Interviewer: The target is a DUF1851 domain-containing protein from Avibacterium: MNYTKKLLEISKPISNKPDISLNIPQKIKMLFNEFNSYQSFEGALRICCWKEIGFRNILGWDDFMRRNIDKDTFFFADNIIGDGFCLKNDLFFKYDFETGNFEFMGEDLEQFAKTLLLDYNYFTAYSLAKEWQIKNGVITSKEILLPKIPFILGGEYKHENLVKKTMKYGLEKKIEIKKTLENIPDGEKIIFEN

The starting nanobody, numbered sequentially, is: QLQLVESGGGLVQAGGSLRLSCTASGFTPVAGWFRQGPGKEREFVASILWDGSLTYYADSVKGRFTISRDNAKNTLYLQMNSLKSEDTAVYYCAAARSPSEFSGRRFPYWGKGTRVTVSS

Co-folded model of the target and the binder:
């Protein structure tokens, strides 16, 4: 548990009280023994249970996630640019809401924490987040930095391409891009869209 | 795998127009133009989705440049009007064959570029 312990040691609780009524997957339960939400890397990483994420957008959020994300995927963290961290099929992933891609991070919480901490600038967007917040002010855990030009459409990883939005609005915009891209014909049908 | 070939570059006077083309060896659901001026880093110019429903432009070219595509020809276009000396650059076409190829937050396929020189 060395990396898991380190992750918790560098994290600061966001909420004042734990919510012990949450039905949290066993593999991540120790993250929430004392508090139900944390932030680390100067706000670039936010650790909260799925209910906390849904709670920030409680009306309609569960339906939104069911319509747009596999219902067997449990989100427990996110980064400041709107990537999600989740359990899917009992394995740990980073989820890109813009592309719909799952990036494997480990088989258990210790492996997840190790993967994240050994490449934290990539997984949390720490340097980008820090630069933006120095120039524009600190954002809350209920907000993300949304690209003005979507990353998959050529938008650059630079603070000038980022704007503060609510998490709900920002994730909805990323999923709109994903859905538009999902309507693209695959390679075997390239001629039908003349 | 995917080949991208730019054409249409050349010497043009300030205030003039030029049209760049990028021919792909296959379908490019997401594609765009980048440029690299002398002594500068490569920068985004414009991008377009396969059906034309989404287009994006860098602020420096908005209102002067128009991105378009002809899917029957697998060709991407950049119409450049009201050219300025600061538009002098090598222009690169970039594309992805699917969202899953868009790894590391960058386009996976690039052309070799076509030079545009804008004289005053």
């Amino acid at each position: 548990m060395n990396y898991t312990k380190k992750l918790l040691e560098i994290s600061k609780p966001i909420s004042n009280k734990p919510d012990i009524s949450l039905n949290i997957p066993q593999k991540i339960k120790m993250l929430f023994n004392e508090f139900n939400s944390y932030q680390s890397f100067e706000g670039a990483l936010r650790i909260c249970c799925w209910k906390e994420i849904g709670f920030r957008n409680i009306l309609g959020w569960d339906d939104f996630m069911r319509r747009n994300i596999d219902k067997d995927t449990f989100f427990f963290a996110d980064n400041i640019i709107g990537d999600g961290f989740c359990l899917k099929n009992d394995l740990f992933f980073k989820y890109d809401f813009e592309t719909g891609n799952f990036e494997f991070m480990g088989e258990d919480l210790e492996q997840f924490a190790k993967t994240l901490l050994l490449d934290y600038n990539y997984f949390t967007a720490y340097s980008l987040a820090k630069e933006w917040q120095i120039k524009n002010g600190v954002i809350t855990s209920k907000e993300i930095l949304l690209p003005k030009i979507p990353f998959i459409l050529g938008g650059e990883y630079k603070h000038e391409n980022l704007v503060k939005k609510t998490m709900k609005y920002g994730l909805e915009k990323k999923i709109e891009i994903k859905k538009t891209l999902e309507n693209i014909p695959d390679g075997e049908k390239i001629i039908f869209e003349n | 795998q995917l080949q991208l070939v730019e054409s249409g570059g050349g010497l043009v006077q300030a205030g003039g127009s030029l049209r760049l083309s990028c021919t792909a060896s296959g379908f490019t659901p997401v594609a765009g133009w980048f440029r690299q001026g002398p002594g500068k880093e490569r920068e985004f110019v414009a991008s377009i989705l396969w059906d034309g429903s989404l287009t994006y432009y860098a602020d420096s070219v908005k209102g002067r440049f128009t991105i378009s595509r002809d899917n029957a020809k697998n060709t991407l276009y950049l119409q450049m009007n009201s050219l300025k000396s600061e538009d002098t650059a090598v222009y690169y076409c970039a594309a992805a064959r699917s969202p899953s190829e868009f790894s590391g937050r960058r386009f996976p396929y690039w052309g070799k570029g076509t030079r545009v020189t804008v004289s005053s």

All structures and binding changes here are predictions, unchecked by experiment.

What does p.Val30Arg, in the binder's CDR1, do?

Designer: Predicted binding is greatly reduced. Val30 rests against target Leu153, and the arginine design has no reliable pose. A long, charged side chain probably suits that nonpolar contact poorly.

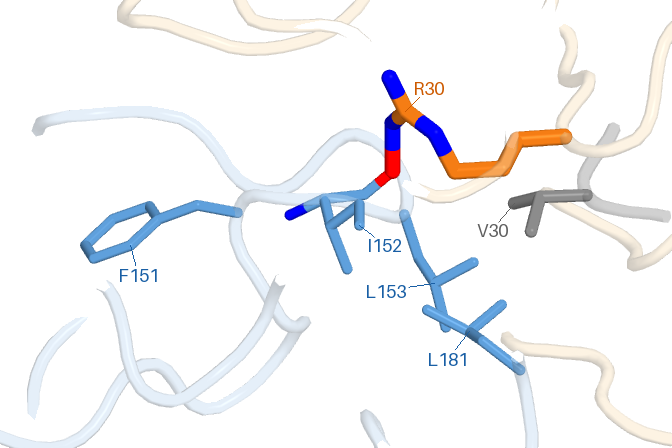
p.Val30Arg near target Ile152 and Leu153, with the old side chain gray, the new one orange and target residues blue. Dashes in these pictures mark polar contacts in a single prediction; only those that persist from model to model count as bonds in the text.

Interviewer: And p.Trp50Leu, in CDR2?

Designer: It is predicted to bind more weakly than the start. Trp50 covers target Asn183, Ile184 and Pro185, whereas leucine leaves the binder's placement uncertain. Losing the broad ring may be the cost here.

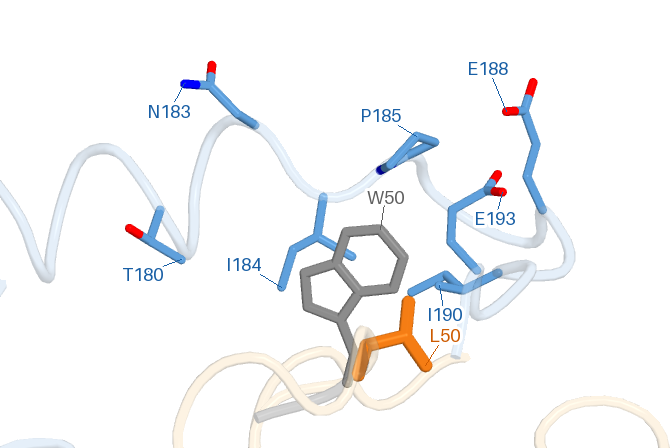
p.Trp50Leu with target Asn183, Ile184 and Pro185.

Interviewer: What about p.Thr28Val in CDR1 with p.Leu54Phe in CDR2?

Designer: Predicted binding is essentially unchanged. Neither residue at binder position 28 holds a contact. Leu54 only grazes the target, while phenylalanine meets its Glu176 and Ile177, and binder Pro99 gains target Thr99. The added contacts bring no evident benefit, so neither mutation is kept.

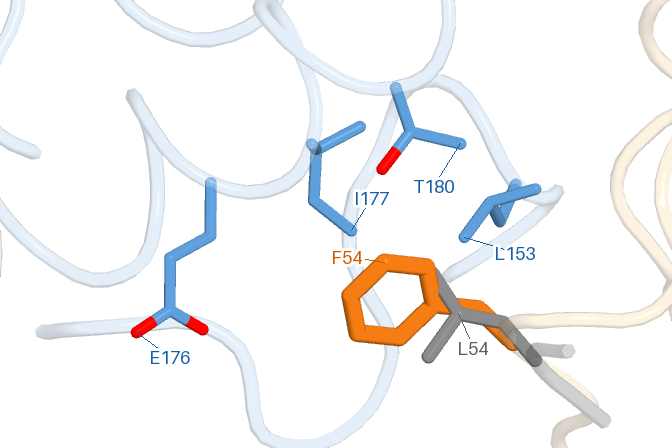
p.Leu54Phe with target Glu176, Ile177 and Thr180.

Interviewer: How does p.Pro29Glu, in CDR1, fare?

Designer: Predicted binding falls sharply. Pro29 lies against target Ile184, and no dependable pose emerges with glutamate. Burying a carboxylate against that hydrocarbon surface is likely costly.

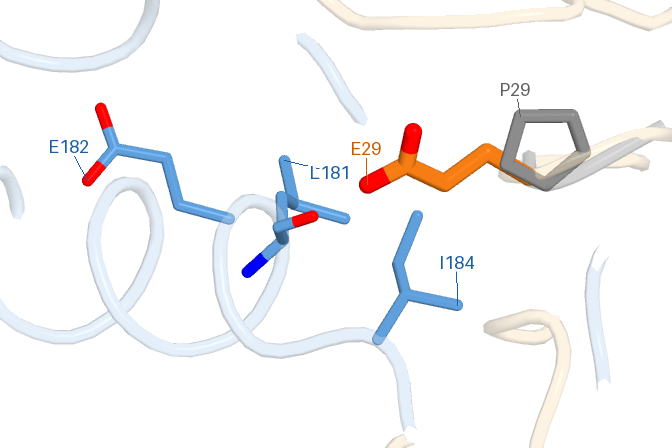
p.Pro29Glu with target Leu181, Glu182 and Ile184.

Interviewer: And p.Tyr56Asp, just past CDR2?

Designer: That design is predicted to bind far more weakly. The tyrosine spans target Ile149, Pro150 and Leu153. Aspartate gives no trustworthy pose, presumably because a short, charged group cannot cover this hydrophobic patch.

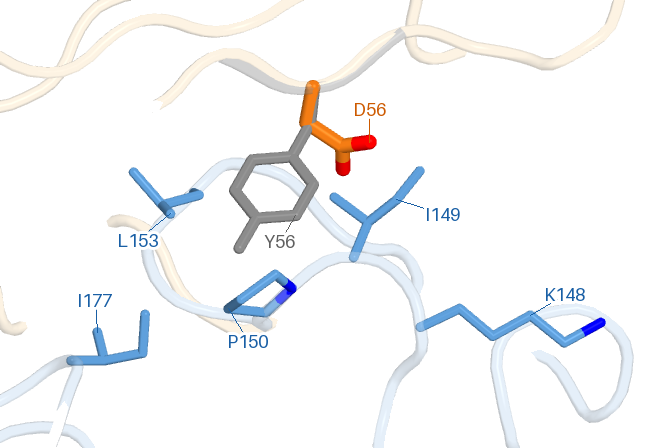
p.Tyr56Asp laid onto the earlier pose, with target Ile149, Pro150 and Leu153.

Interviewer: Suppose p.Ser47Met and p.Tyr56Ser, flanking CDR2, come together?

Designer: Predicted binding is greatly reduced, and the pose is uncertain. Ser47 touches target Leu153 and hydrogen-bonds to its backbone. Methionine lacks the hydroxyl for that bond, and serine at 56 removes the binder's ring, so either or both could be responsible.

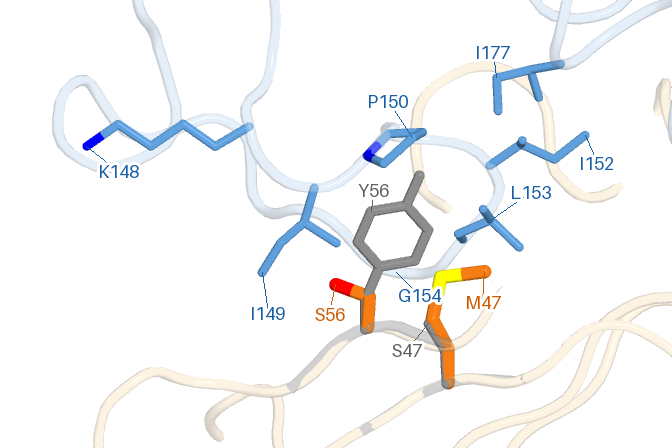
p.Ser47Met and p.Tyr56Ser laid onto the earlier pose, with target Ile149, Pro150 and Leu153.

Interviewer: What happens with p.Phe107Arg, in CDR3?

Designer: Much weaker binding is predicted. Phe107 sits against target Leu153 and Gly154, and the arginine design cannot be placed reliably. This target loop seems to prefer a nonpolar ring to a charge.

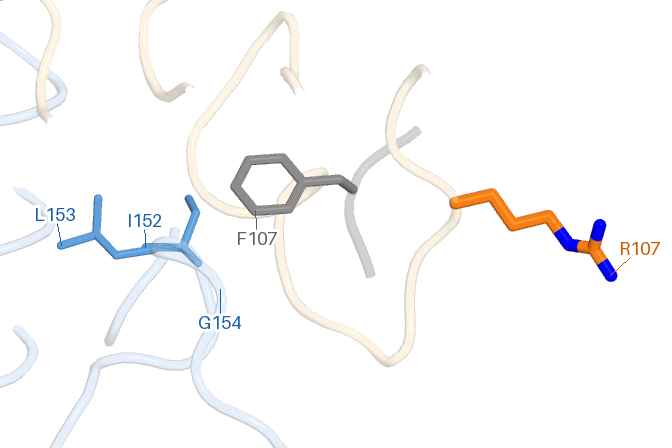
p.Phe107Arg laid onto the earlier pose, with target Ile152, Leu153 and Gly154.

Interviewer: And p.Ser47Asn alone?

Designer: Predicted binding drops steeply, with no convincing pose. Asparagine can form hydrogen bonds, but it may be too large or differently angled to reproduce serine's bond to the backbone of target Leu153.

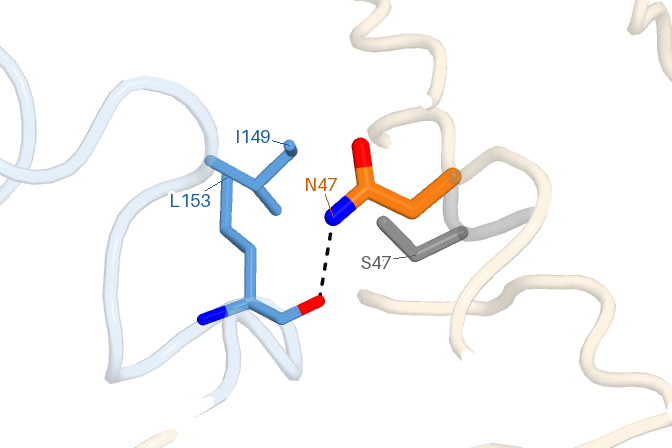
p.Ser47Asn with target Ile149 and Leu153.

Interviewer: How about p.Arg105Gln with p.Phe107Tyr, both in CDR3?

Designer: The pair is predicted to bind much more weakly, so the start remains the incumbent. Arg105 forms a salt bridge with target Asp83 and touches and hydrogen-bonds to target Tyr157, despite the target's like-charged Lys94 nearby. Glutamine removes the charge, while tyrosine adds a hydroxyl to the ring that meets target Leu153. The new pose is unclear, and the two effects cannot be separated.

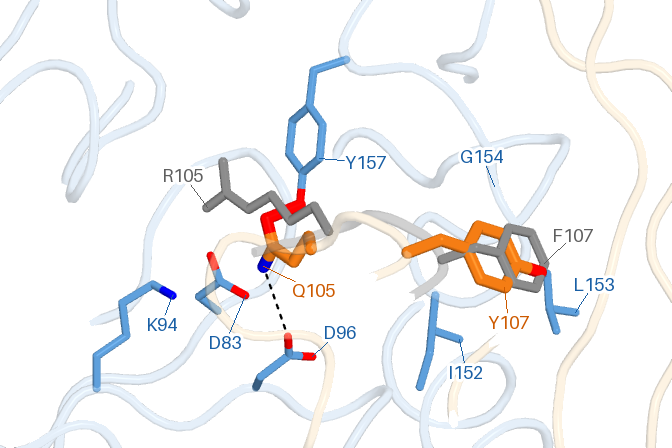
p.Arg105Gln and p.Phe107Tyr with target Asp83, Lys94, Leu153 and Tyr157.

Interviewer: What does p.Pro29Met do?

Designer: Predicted binding is greatly improved, and this design becomes the incumbent. Where proline meets target Ile184, methionine reaches target Ile152 and Leu181. A longer, flexible nonpolar chain plausibly bridges the target's loop and helix. Binder Pro99 also gains target Thr99, although binder Leu49 loses target Leu181 and binder Phe107 loses target Leu153.

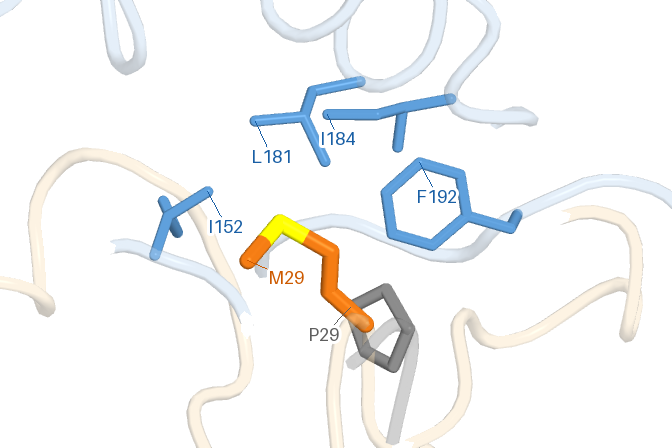
p.Pro29Met with target Ile152, Leu181 and Ile184.

Interviewer: And p.Trp50Val with p.Thr55Ile, in CDR2?

Designer: This design is predicted to bind more tightly, and both mutations carry forward. The incumbent's Trp50 touches only target Pro185, whereas valine meets target Ile184 and Ile190. Binder Leu49 picks up target Leu181 and Ile184, binder Phe27 gains target Gly187, and binder Met29 loses target Ile152. A compact residue at 50 may let its neighbours settle closer. Position 55 has no lasting contact either way, but neither mutation can take sole credit.

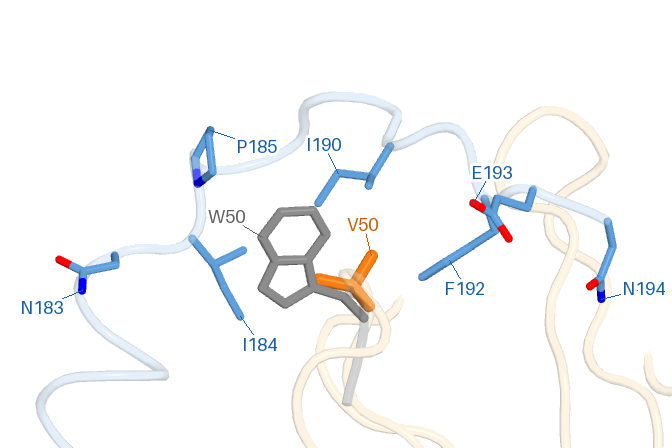
p.Trp50Val with target Ile184, Pro185 and Ile190.

Interviewer: What about p.Ala96Ile, early in CDR3?

Designer: Predicted binding is improved, giving a new incumbent. Alanine makes no stable contact, but isoleucine reaches target Ile152, probably filling spare nonpolar space. Binder Phe107 now meets that residue too, and binder Met29 adds target Ile184.

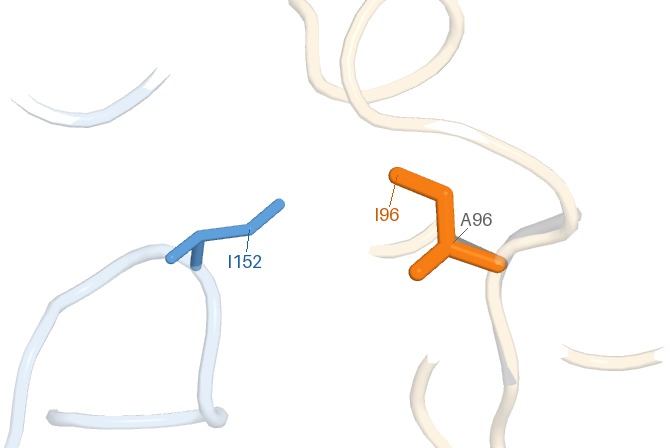
p.Ala96Ile with target Ile152.

Interviewer: How does p.Val50Glu compare?

Designer: Predicted binding is about the same, so valine stays. Both side chains lean on target Ile184. Binder Phe27 gains target Pro185 and Ile190, and binder Arg97 forms a backbone hydrogen bond with target Gly187, while binder Leu49 loses target Leu181. Position 50 may be exposed enough to keep a charge in water.

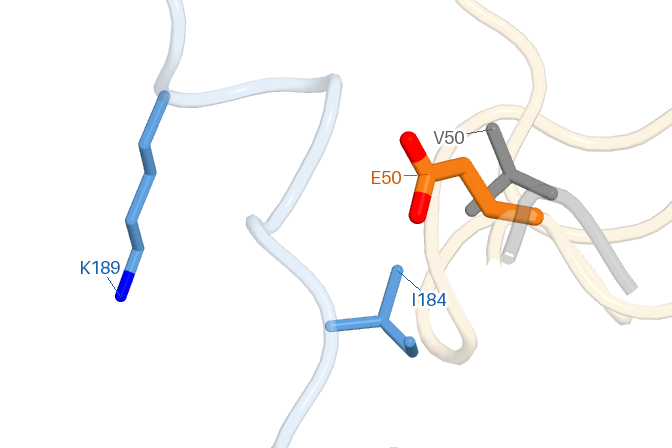
p.Val50Glu with target Ile184 and Lys189.

Interviewer: And p.Val30Asp?

Designer: It is predicted to bind far more weakly than the incumbent. Aspartate touches target Leu153 just as valine does, so the contacts alone don't explain the loss. As with arginine, burying a charge is the likely penalty.

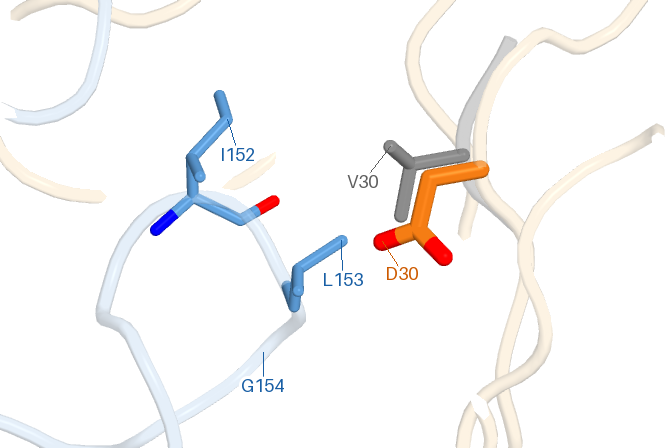
p.Val30Asp with target Ile152, Leu153 and Gly154.

Interviewer: What comes of p.Met29Leu?

Designer: Predicted binding holds roughly steady, and methionine stays. Leucine keeps target Ile184 but gives up target Leu181, suggesting that nonpolar bulk matters more than that particular contact.

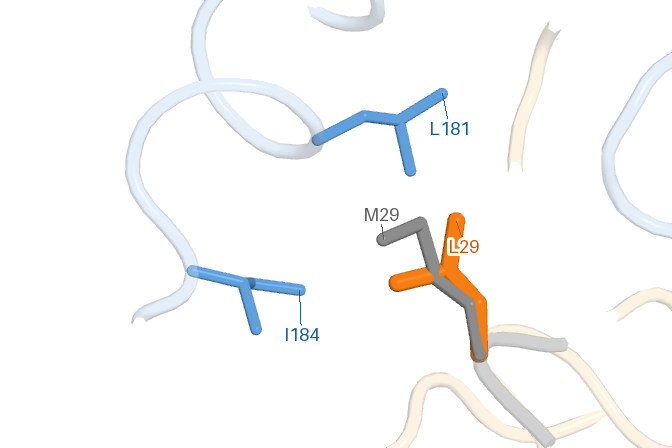
p.Met29Leu with target Leu181 and Ile184.

Interviewer: And p.Val30Ile?

Designer: There is no real change in predicted binding, so the incumbent stands. Isoleucine retains target Leu153 and adds target Ile152, while binder Phe27 gains target Phe192. The site appears to accept an extra carbon without rewarding it.

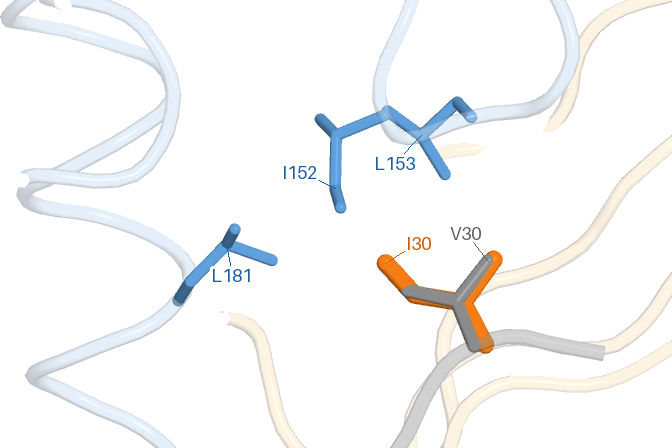
p.Val30Ile with target Ile152, Leu153 and Leu181.

Interviewer: What about p.Ser100Leu, in CDR3?

Designer: Predicted binding is effectively unchanged, and serine stays. Either residue merely brushes target Asn101, so leucine probably has little surface to bury. A salt bridge between binder Glu41 and target Lys158 disappears without apparent cost.

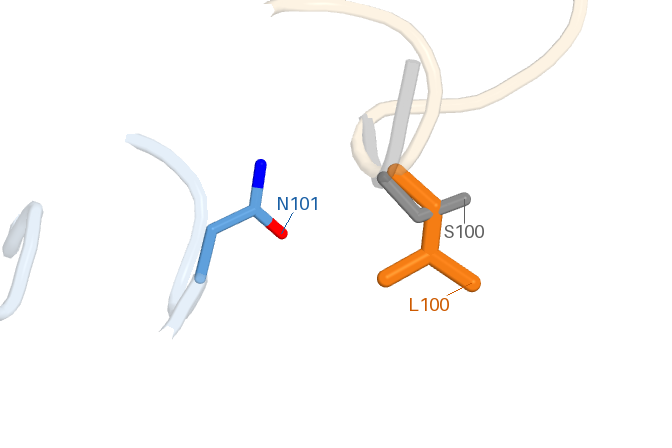
p.Ser100Leu with target Asn101.

Interviewer: And p.Tyr56Phe?

Designer: It is predicted to bind about as tightly as the incumbent and is not kept. Both rings cover target Ile149, Pro150 and Leu153, which suggests that the hydroxyl is dispensable.

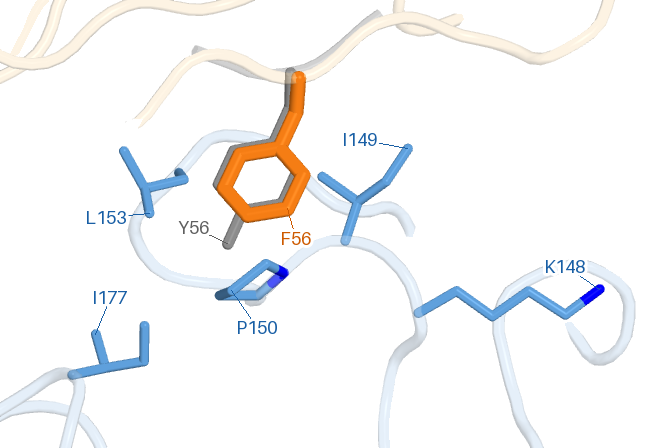
p.Tyr56Phe with target Ile149, Pro150 and Leu153.

Interviewer: Which design comes out best overall?

Designer: The one carrying p.Pro29Met, p.Trp50Val, p.Thr55Ile and p.Ala96Ile. Its interface is confidently modelled, and it is predicted to bind far more tightly than the start: QLQLVESGGGLVQAGGSLRLSCTASGFTMVAGWFRQGPGKEREFVASILVDGSLIYYADSVKGRFTISRDNAKNTLYLQMNSLKSEDTAVYYCAAIRSPSEFSGRRFPYWGKGTRVTVSS

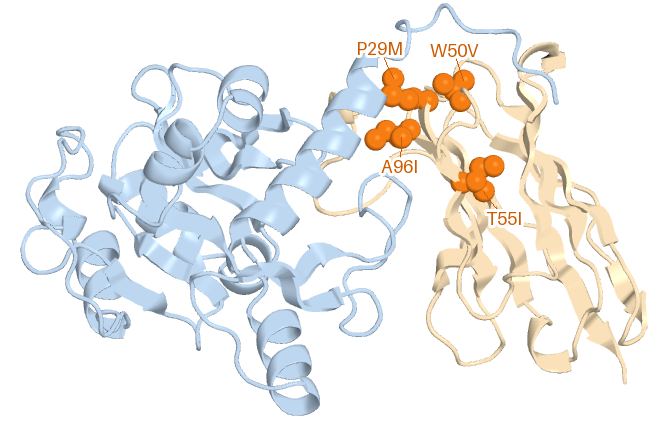
The final complex, with the target pale blue, the binder pale orange and side chains that differ from the start as orange spheres.

Interviewer: So what does this target want from a binder?

Designer: The predictions favor nonpolar cover over two target patches: the loop from Ile149 to Gly154, and the surface around Leu181 and Ile184. On the binder, that means methionine or leucine at 29, valine or isoleucine at 30, an aromatic ring at 56, isoleucine at 96 and phenylalanine at 107. They also favor keeping the small Ser47 for its bond to the target backbone. Binder Arg105, which in the final model engages target Tyr122 and Tyr157, seems worth keeping, though it is never changed alone.

Binder position 50 is less clear: leucine fares worse than tryptophan in the starting design, yet valine and glutamate do about equally well later. Extra bulk at 54 or 100 shows no benefit. Above all, the predictions argue against charge at binder positions 29, 30, 56 and 107, which face the target's hydrophobic surface.